# A nanobody against the PpiC domain of PrsA 1

The binder covers a loop-rich, largely polar surface on the PpiC domain of foldase protein PrsA 1 from Lactiplantibacillus plantarum. All structures and effects on binding described here come from computation, not experiment.

Target sequence: EPKVTVQHILVAKSATADKVLDALKKDSSQANFTKLAKKYSTDTTTKNDGGKLSAFDNTNTSYSSKFLTAAFKLKNGEYTTSAVKTSNGYEIIRMIK

Starting nanobody: QVQLQESGGGLVQAGGSLRLSCAASGNTSSIISMGWYRQAPGKEREFVAGIGSDYTNYADSVKGRFTISRDNAKNTVYLQMNSLKPEDTAVYYCAASVRGSDDIYWGQGTQVTVSS

In silico complex, binder last:
């Protein structure tokens, strides 16, 4: 199963997700996403590493189907231009590789 | 609301070990992830280790020396600190993120002092 490596930002409120998305419209680079994760993400495990997740395939049950579907649609360098609503909150996901 | 209480800090000689505990109480079912941060005098609080649903993450400065683990039945995370160095001296804070809040919840901190 092919694996992907992404970075993500988890926030609780859609207004916070909008702030992150507004910033990504101006600069969608990995460096800027990393800065935004440190500032906004509530995922204490990944925020200080720029939101990076360990590589996963599309069968990983630790992630919701909405998260997996959104992540696997992305090409390298693309990000979810609208927030992905999951049971944990709002996710913004960027493909690294 | 979630409350976090750290314990296990103290004075230890360089090369020694300590185990920190962070017990969570209150609305613990809403916790998404937990972790440890530390703050030395005159420095900003920095990430040490975190534990989520299926992974752990460590700051480079502690990799190979510190291990984070979790006992879900007790709503407690642990930080096993081995091969301690004087530069590990800091107040160690437990942190948690919870579903529905953009805030990170913090404990009161526990002092770790590593003497040479």

The site includes the target's S41–N48 loop, with loop residues L53, S62 and N88, strand residue L10 and helix residue T16 around it. Nanobody numbering is sequential along the chain. Mutations are always in the binder, and each mutant is built on and compared with the current lead, initially the starting design.

## Around the target's threonine-rich loop

The first mutant combines G35->L in CDR1 with G52->D in CDR2. G35 only grazes target T44, while the backbone of G52 hydrogen-bonds to target T45. The pair comes out behind in the prediction and has no reliable binding pose. Leucine may crowd the loop, or aspartate may repel target D43.

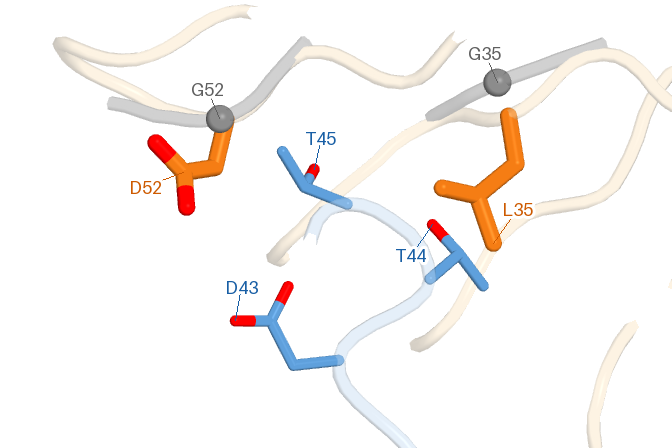
G35->L and G52->D overlaid on the earlier pose near target D43, T44 and T45, with old side chains gray, new ones orange and target residues blue. In every panel, a dashed line is a polar contact in that particular model; the description keeps to bonds found in a majority of the models.

G50->L replaces a CDR2 glycine in faint contact with target T45. The modelled interface deteriorates. The complex cannot be placed with confidence, perhaps because there is little room for a side chain here.

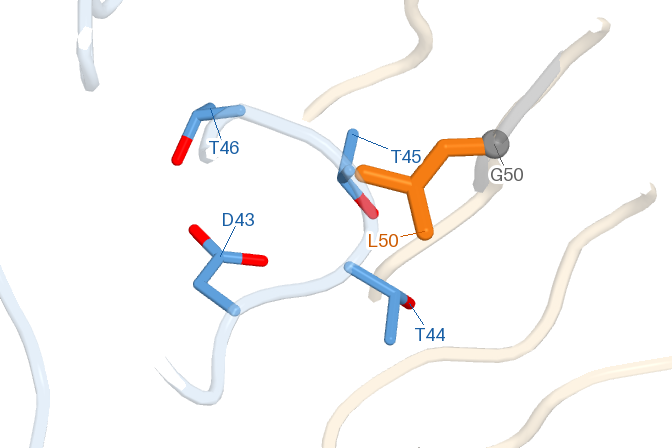
G50->L overlaid on the earlier pose, with target D43 to T46.

D103->E lengthens a CDR3 residue that has no lasting contact with the target. It is predicted to be neutral and is not kept. Glutamate makes no steady contact either, and the charge is unchanged.

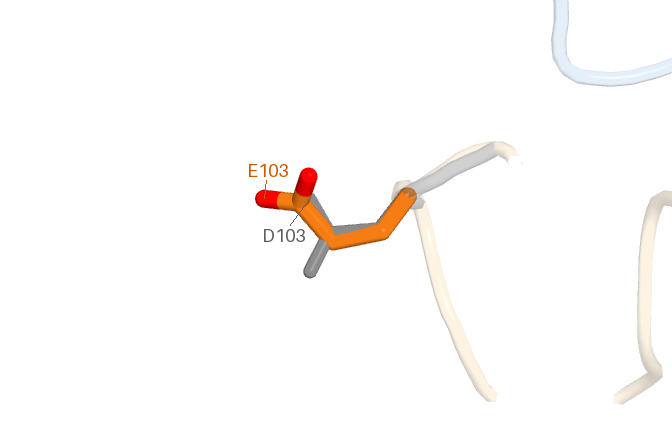
D103->E, with no target residue close enough to draw.

G52->R puts a long, positive side chain on the glycine whose backbone bonds to target T45. This mutant comes out ahead in the prediction and becomes the current lead. Arginine lies against target D43 and T45 and forms a salt bridge with D43. That charge pairing probably outweighs the loss of binder Y55's hydrogen bond to D43 and binder N57's packing against T45.

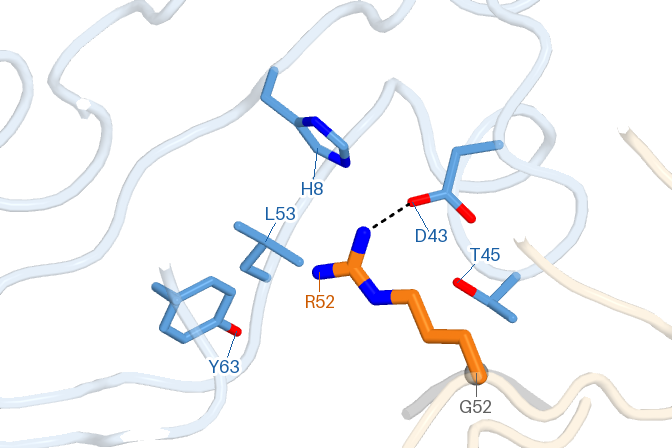
G52->R with target H8, D43, T45, L53 and Y63.

G35->A and I51->Q (CDR2) alter residues that merely brush target T44 and T45, respectively. The modelled interface improves, and both are carried forward. A35 now rests against T44, Q51 stays peripheral, and binder R52 gains a salt bridge to target E91. Packing of R52 against T45 is lost, as are binder I32's contact with target L10 and binder Y37's bond to target N48. The new methyl group may fill a small gap, but neither mutation is tested alone.

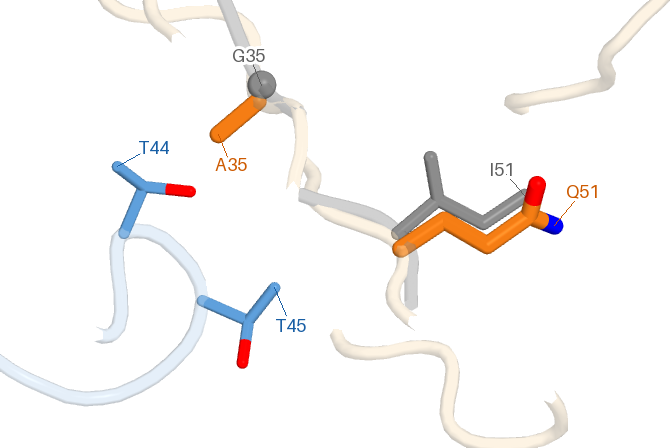
G35->A and I51->Q with target T44 and T45.

G50->H places a ring at the glycine skirting target T45. The mutation is predicted to be strongly deleterious, and no dependable pose emerges. Together with the leucine result, this suggests that position 50 lacks room for bulk.

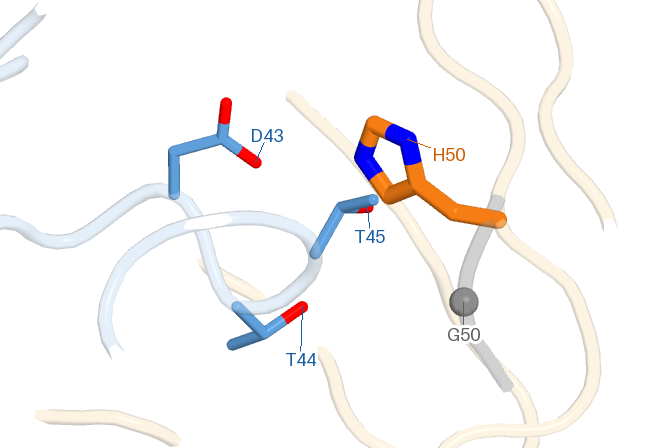
G50->H with target D43, T44 and T45.

S33->F in CDR1 removes a serine that hydrogen-bonds to the side chain and backbone of target T44. The mutant comes out far ahead in the prediction and takes over as the current lead. Phenylalanine lies across target D43 and T45. Binder R52 trades its E91 bridge for packing and hydrogen bonding with T45, binder S53 bonds to target S62, and binder Y55 leaves target T46 and L53. Even a polar loop offers carbon surface, and covering it with a ring seems worth more than serine's bonds.

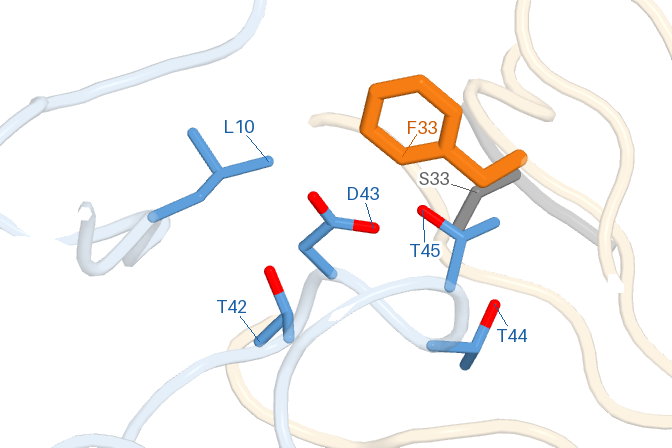
S33->F with target L10 and T42 to T45.

## Where the CDRs meet the target's T42–K47 stretch

R52->Y is paired with I104->L in CDR3. R52 holds target D43 and T45, and I104 sits against target T42, T44 and K47. The modelled interface deteriorates sharply, leaving the pose uncertain. Tyrosine cannot form the salt bridge, a plausible cause, though leucine may contribute.

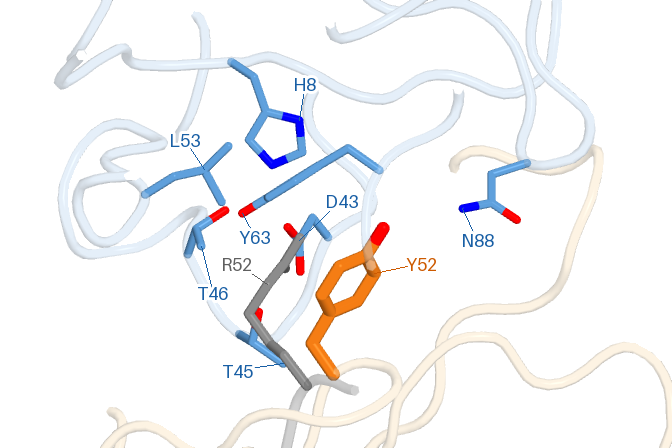
R52->Y overlaid on the earlier pose, with target D43, T45, T46 and Y63.

F33->D, also paired with I104->L, replaces the ring covering target D43 and T45. This combination is predicted to be deleterious. L104 keeps the isoleucine's contacts, and D33 hydrogen-bonds to target T44 but brings a negative charge close to D43. Binder R52 loses T45 and binder S53 loses target S62, although binder Y55 regains target T46 and L53. Charge repulsion and the missing ring are the likeliest explanations.

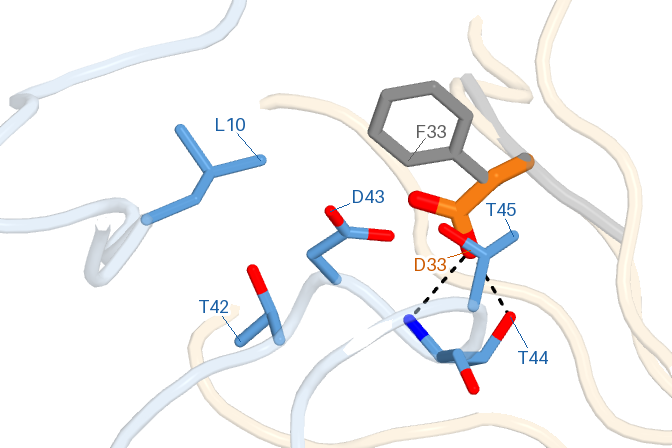
F33->D with target L10 and T42 to T45.

F33->L and A35->L put leucines where the ring meets target D43 and T45 and the alanine meets T44. The mutant falls far behind in the prediction, with no trustworthy pose. Leucine may cover the loop less well at 33, be too large at 35, or both.

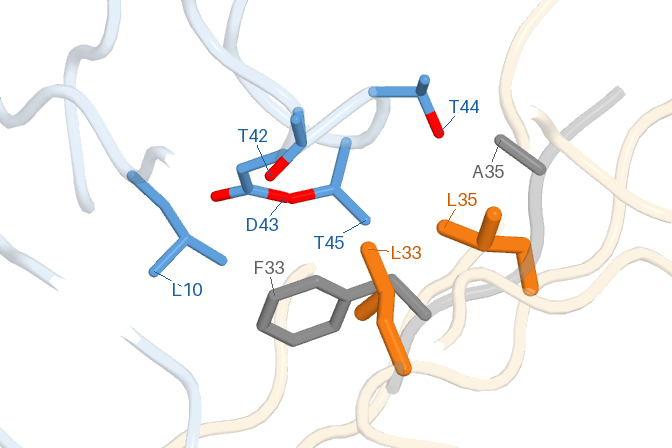
F33->L and A35->L with target L10 and T42 to T45.

S53->N in CDR2 accompanies S97->L in CDR3. S53 hydrogen-bonds to target S62, and S97 to the backbone of target T42 and T44 and the T44 side chain. The pair is predicted to be highly deleterious, and its placement is unresolved. Leucine adds bulk and lacks serine's hydroxyl, making it a suspect, but the two effects cannot be separated.

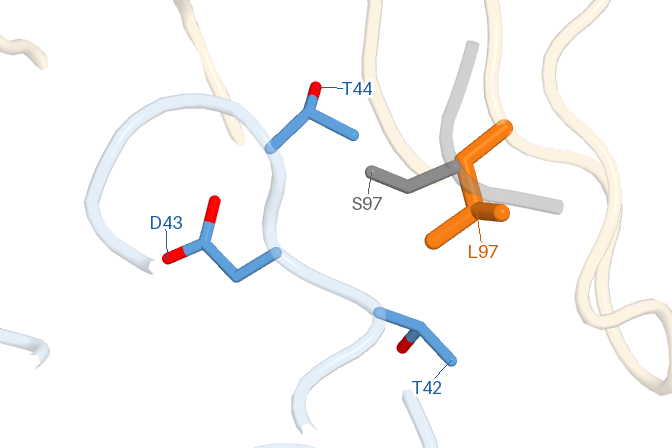
S97->L with target T42, D43 and T44.

## The target's helix edge and neighboring loops

D102->N neutralizes a CDR3 aspartate that lies against target A12, K13 and T16, hydrogen-bonding to T16 and the A12 backbone. The modelled interface deteriorates greatly. Asparagine keeps those bonds but loses K13, while binder R52, S53 and D54 lose bonds to target T45, S62 and N60, respectively. Negative charge near the lysine may matter, although no salt bridge is seen and the local contacts do not explain the distant losses.

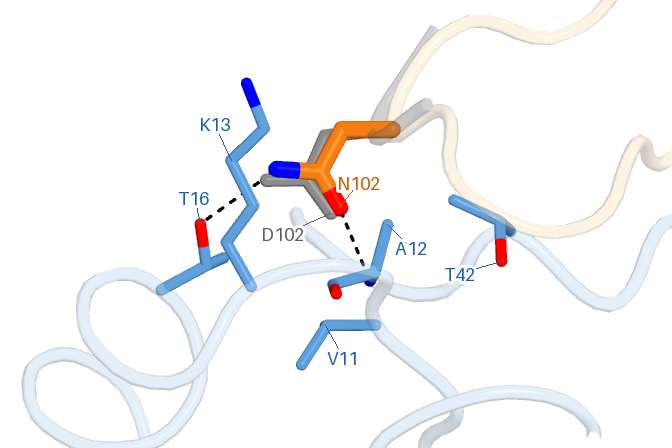
D102->N with target A12, K13 and T16.

F33->S takes the ring off target D43 and T45, while I104->D puts a charge in place of the side chain against target T42, T44 and K47. The prediction leaves this mutant far behind, without a settled pose. Reversing the earlier gain at 33 could account for much of that, so the cost of D104 is unclear.

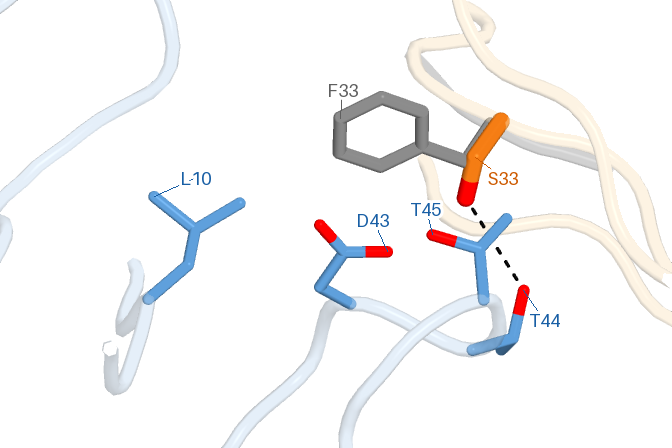
F33->S with target L10, D43, T44 and T45.

I32->K changes a CDR1 residue resting on target N88, and R52->Y removes the partner of target D43 and T45. Together they are predicted to be strongly deleterious. No convincing pose is found, and the missing arginine makes the lysine hard to judge.

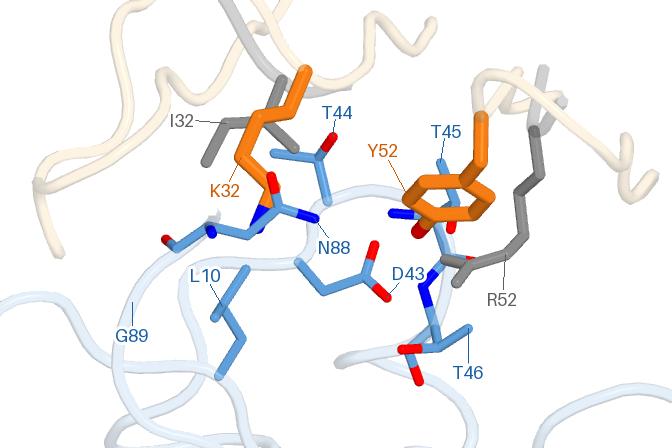
I32->K and R52->Y overlaid on the earlier pose, with target L10, D43, T45 and N88.

R52->Y with S97->D alters both the salt bridge to target D43 and the hydrogen bonds to target T42 and T44. Here too the modelled interface deteriorates severely, and the pose is unreliable. The pair removes a positive charge and adds a negative one near an acidic residue, which probably suits this loop poorly.

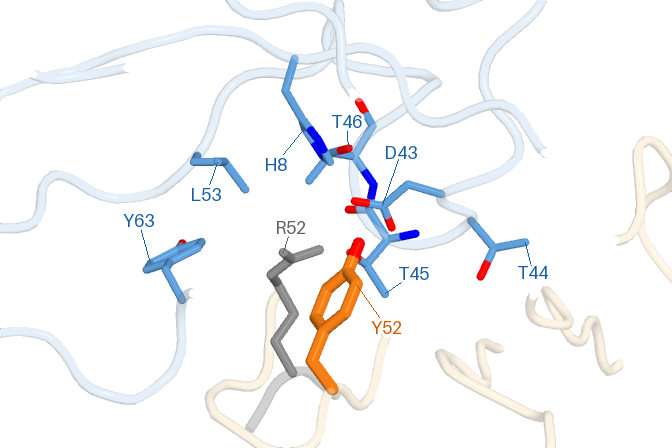
R52->Y overlaid on the earlier pose, with target D43 to T46, L53 and Y63.

I32->Q and D102->T change the contacts with target N88 and with target A12, K13 and T16, respectively. The mutant comes out far behind in the prediction and cannot be confidently positioned. Like asparagine, threonine removes the charge at 102, which may be enough, though glutamine's share is unknown.

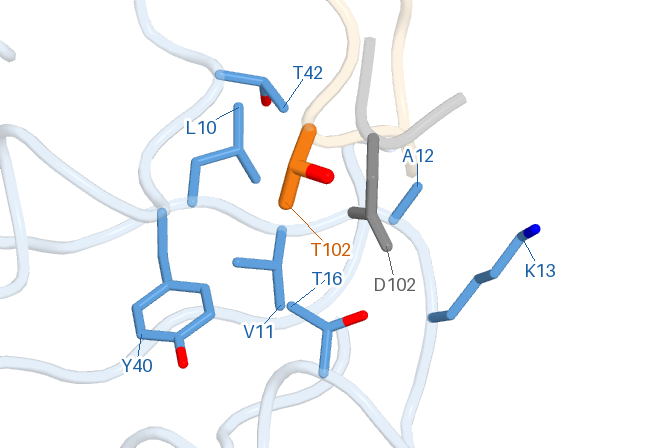
D102->T overlaid on the earlier pose, with target A12, K13 and T16.

## The target's L53–Y63 flank and N88 rim

S53->T and Y55->F are both in CDR2. S53 hydrogen-bonds to target S62, while Y55 leans on target S54 and bonds to its backbone. The pair is predicted to be beneficial and becomes the current lead. Those bonds give way to packing, T53 against S62 and F55 against target L53 and S54. Binder F47 and R52 also gain contact with target N48 and T46, respectively, and binder D54 bonds to target Y63. A closer nonpolar fit may be responsible, but the credit belongs to the pair.

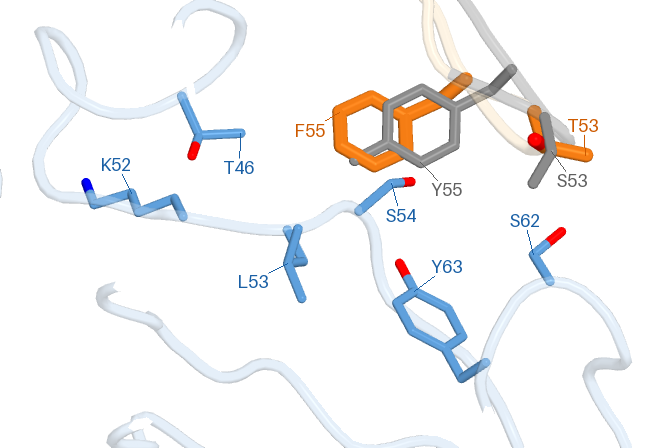
S53->T and Y55->F with target L53, S54, S62 and Y63.

R52->N shortens and neutralizes the residue that bridges to target D43 and contacts T45 and T46. The modelled interface deteriorates heavily. Asparagine hardly reaches T45, binder T53 leaves target S62, and binder S97 loses its bonds to target T44. New contacts from binder F33 to target L10 and from S97 to target T42 do not compensate. As a single mutation, this is good evidence that arginine's reach, charge or both matter.

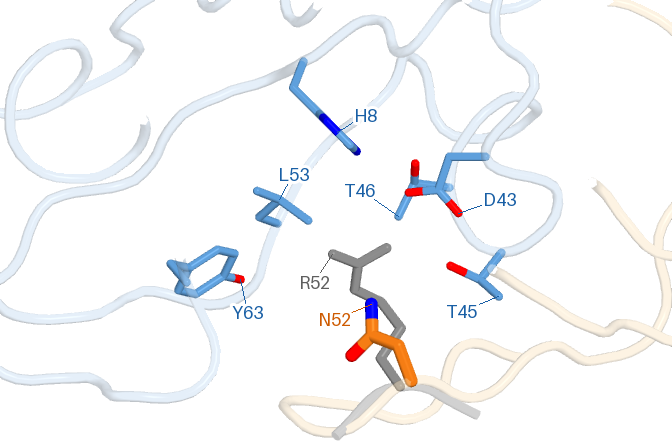
R52->N with target D43, T45, T46 and Y63.

I32->F enlarges the side chain against target N88. It comes out behind in the prediction. The ring keeps N88 and also reaches target L10, so the contacts do not explain the decline.

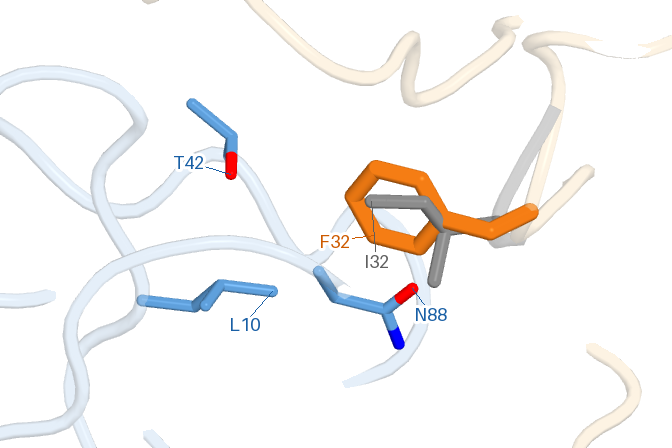
I32->F with target L10, T42 and N88.

## What the predictions favor on this surface

The best design carries S33->F, G35->A, I51->Q, G52->R, S53->T and Y55->F. It comes out far ahead of the start in the prediction, with a confidently modelled interface.

Final nanobody: QVQLQESGGGLVQAGGSLRLSCAASGNTSSIIFMAWYRQAPGKEREFVAGQRTDFTNYADSVKGRFTISRDNAKNTVYLQMNSLKPEDTAVYYCAASVRGSDDIYWGQGTQVTVSS

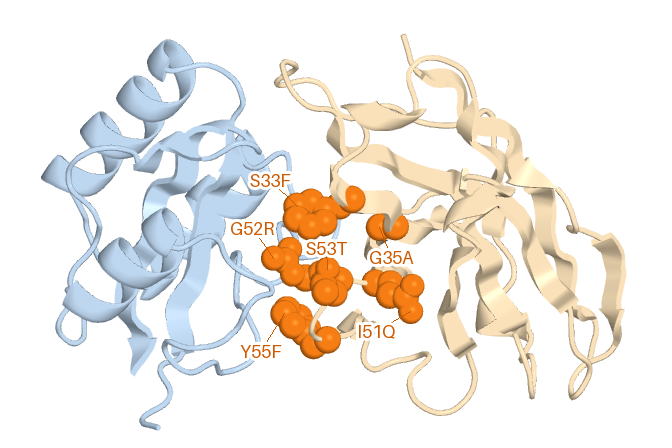
The final complex, with the target pale blue, the binder pale orange and side chains that differ from the start as orange spheres.

The predictions favor a binder centered on the target's T42–T46 loop. The clearest preferences, each backed by single mutations, are an aromatic ring at 33 over target D43 and T45, arginine at 52 paired with D43, aspartate at 102 beside target A12, K13 and T16, and glycine at 50.

With less certainty, since the evidence comes from paired mutations, they favor alanine at 35 against target T44, serine at 97 bonding to the loop, and an aliphatic side chain at 104. On the flank, threonine at 53 and phenylalanine at 55 together suit target S62, L53 and S54. Isoleucine is preferred to phenylalanine at 32, while 103 accepts either acidic residue.

The changes to avoid are bulk at 50 and probably 35, acidic side chains near target D43, and loss of the charge at 52 or 102. On this polar surface, giving up a hydrogen bond for good packing can improve predicted binding, but an extra contact does not guarantee it.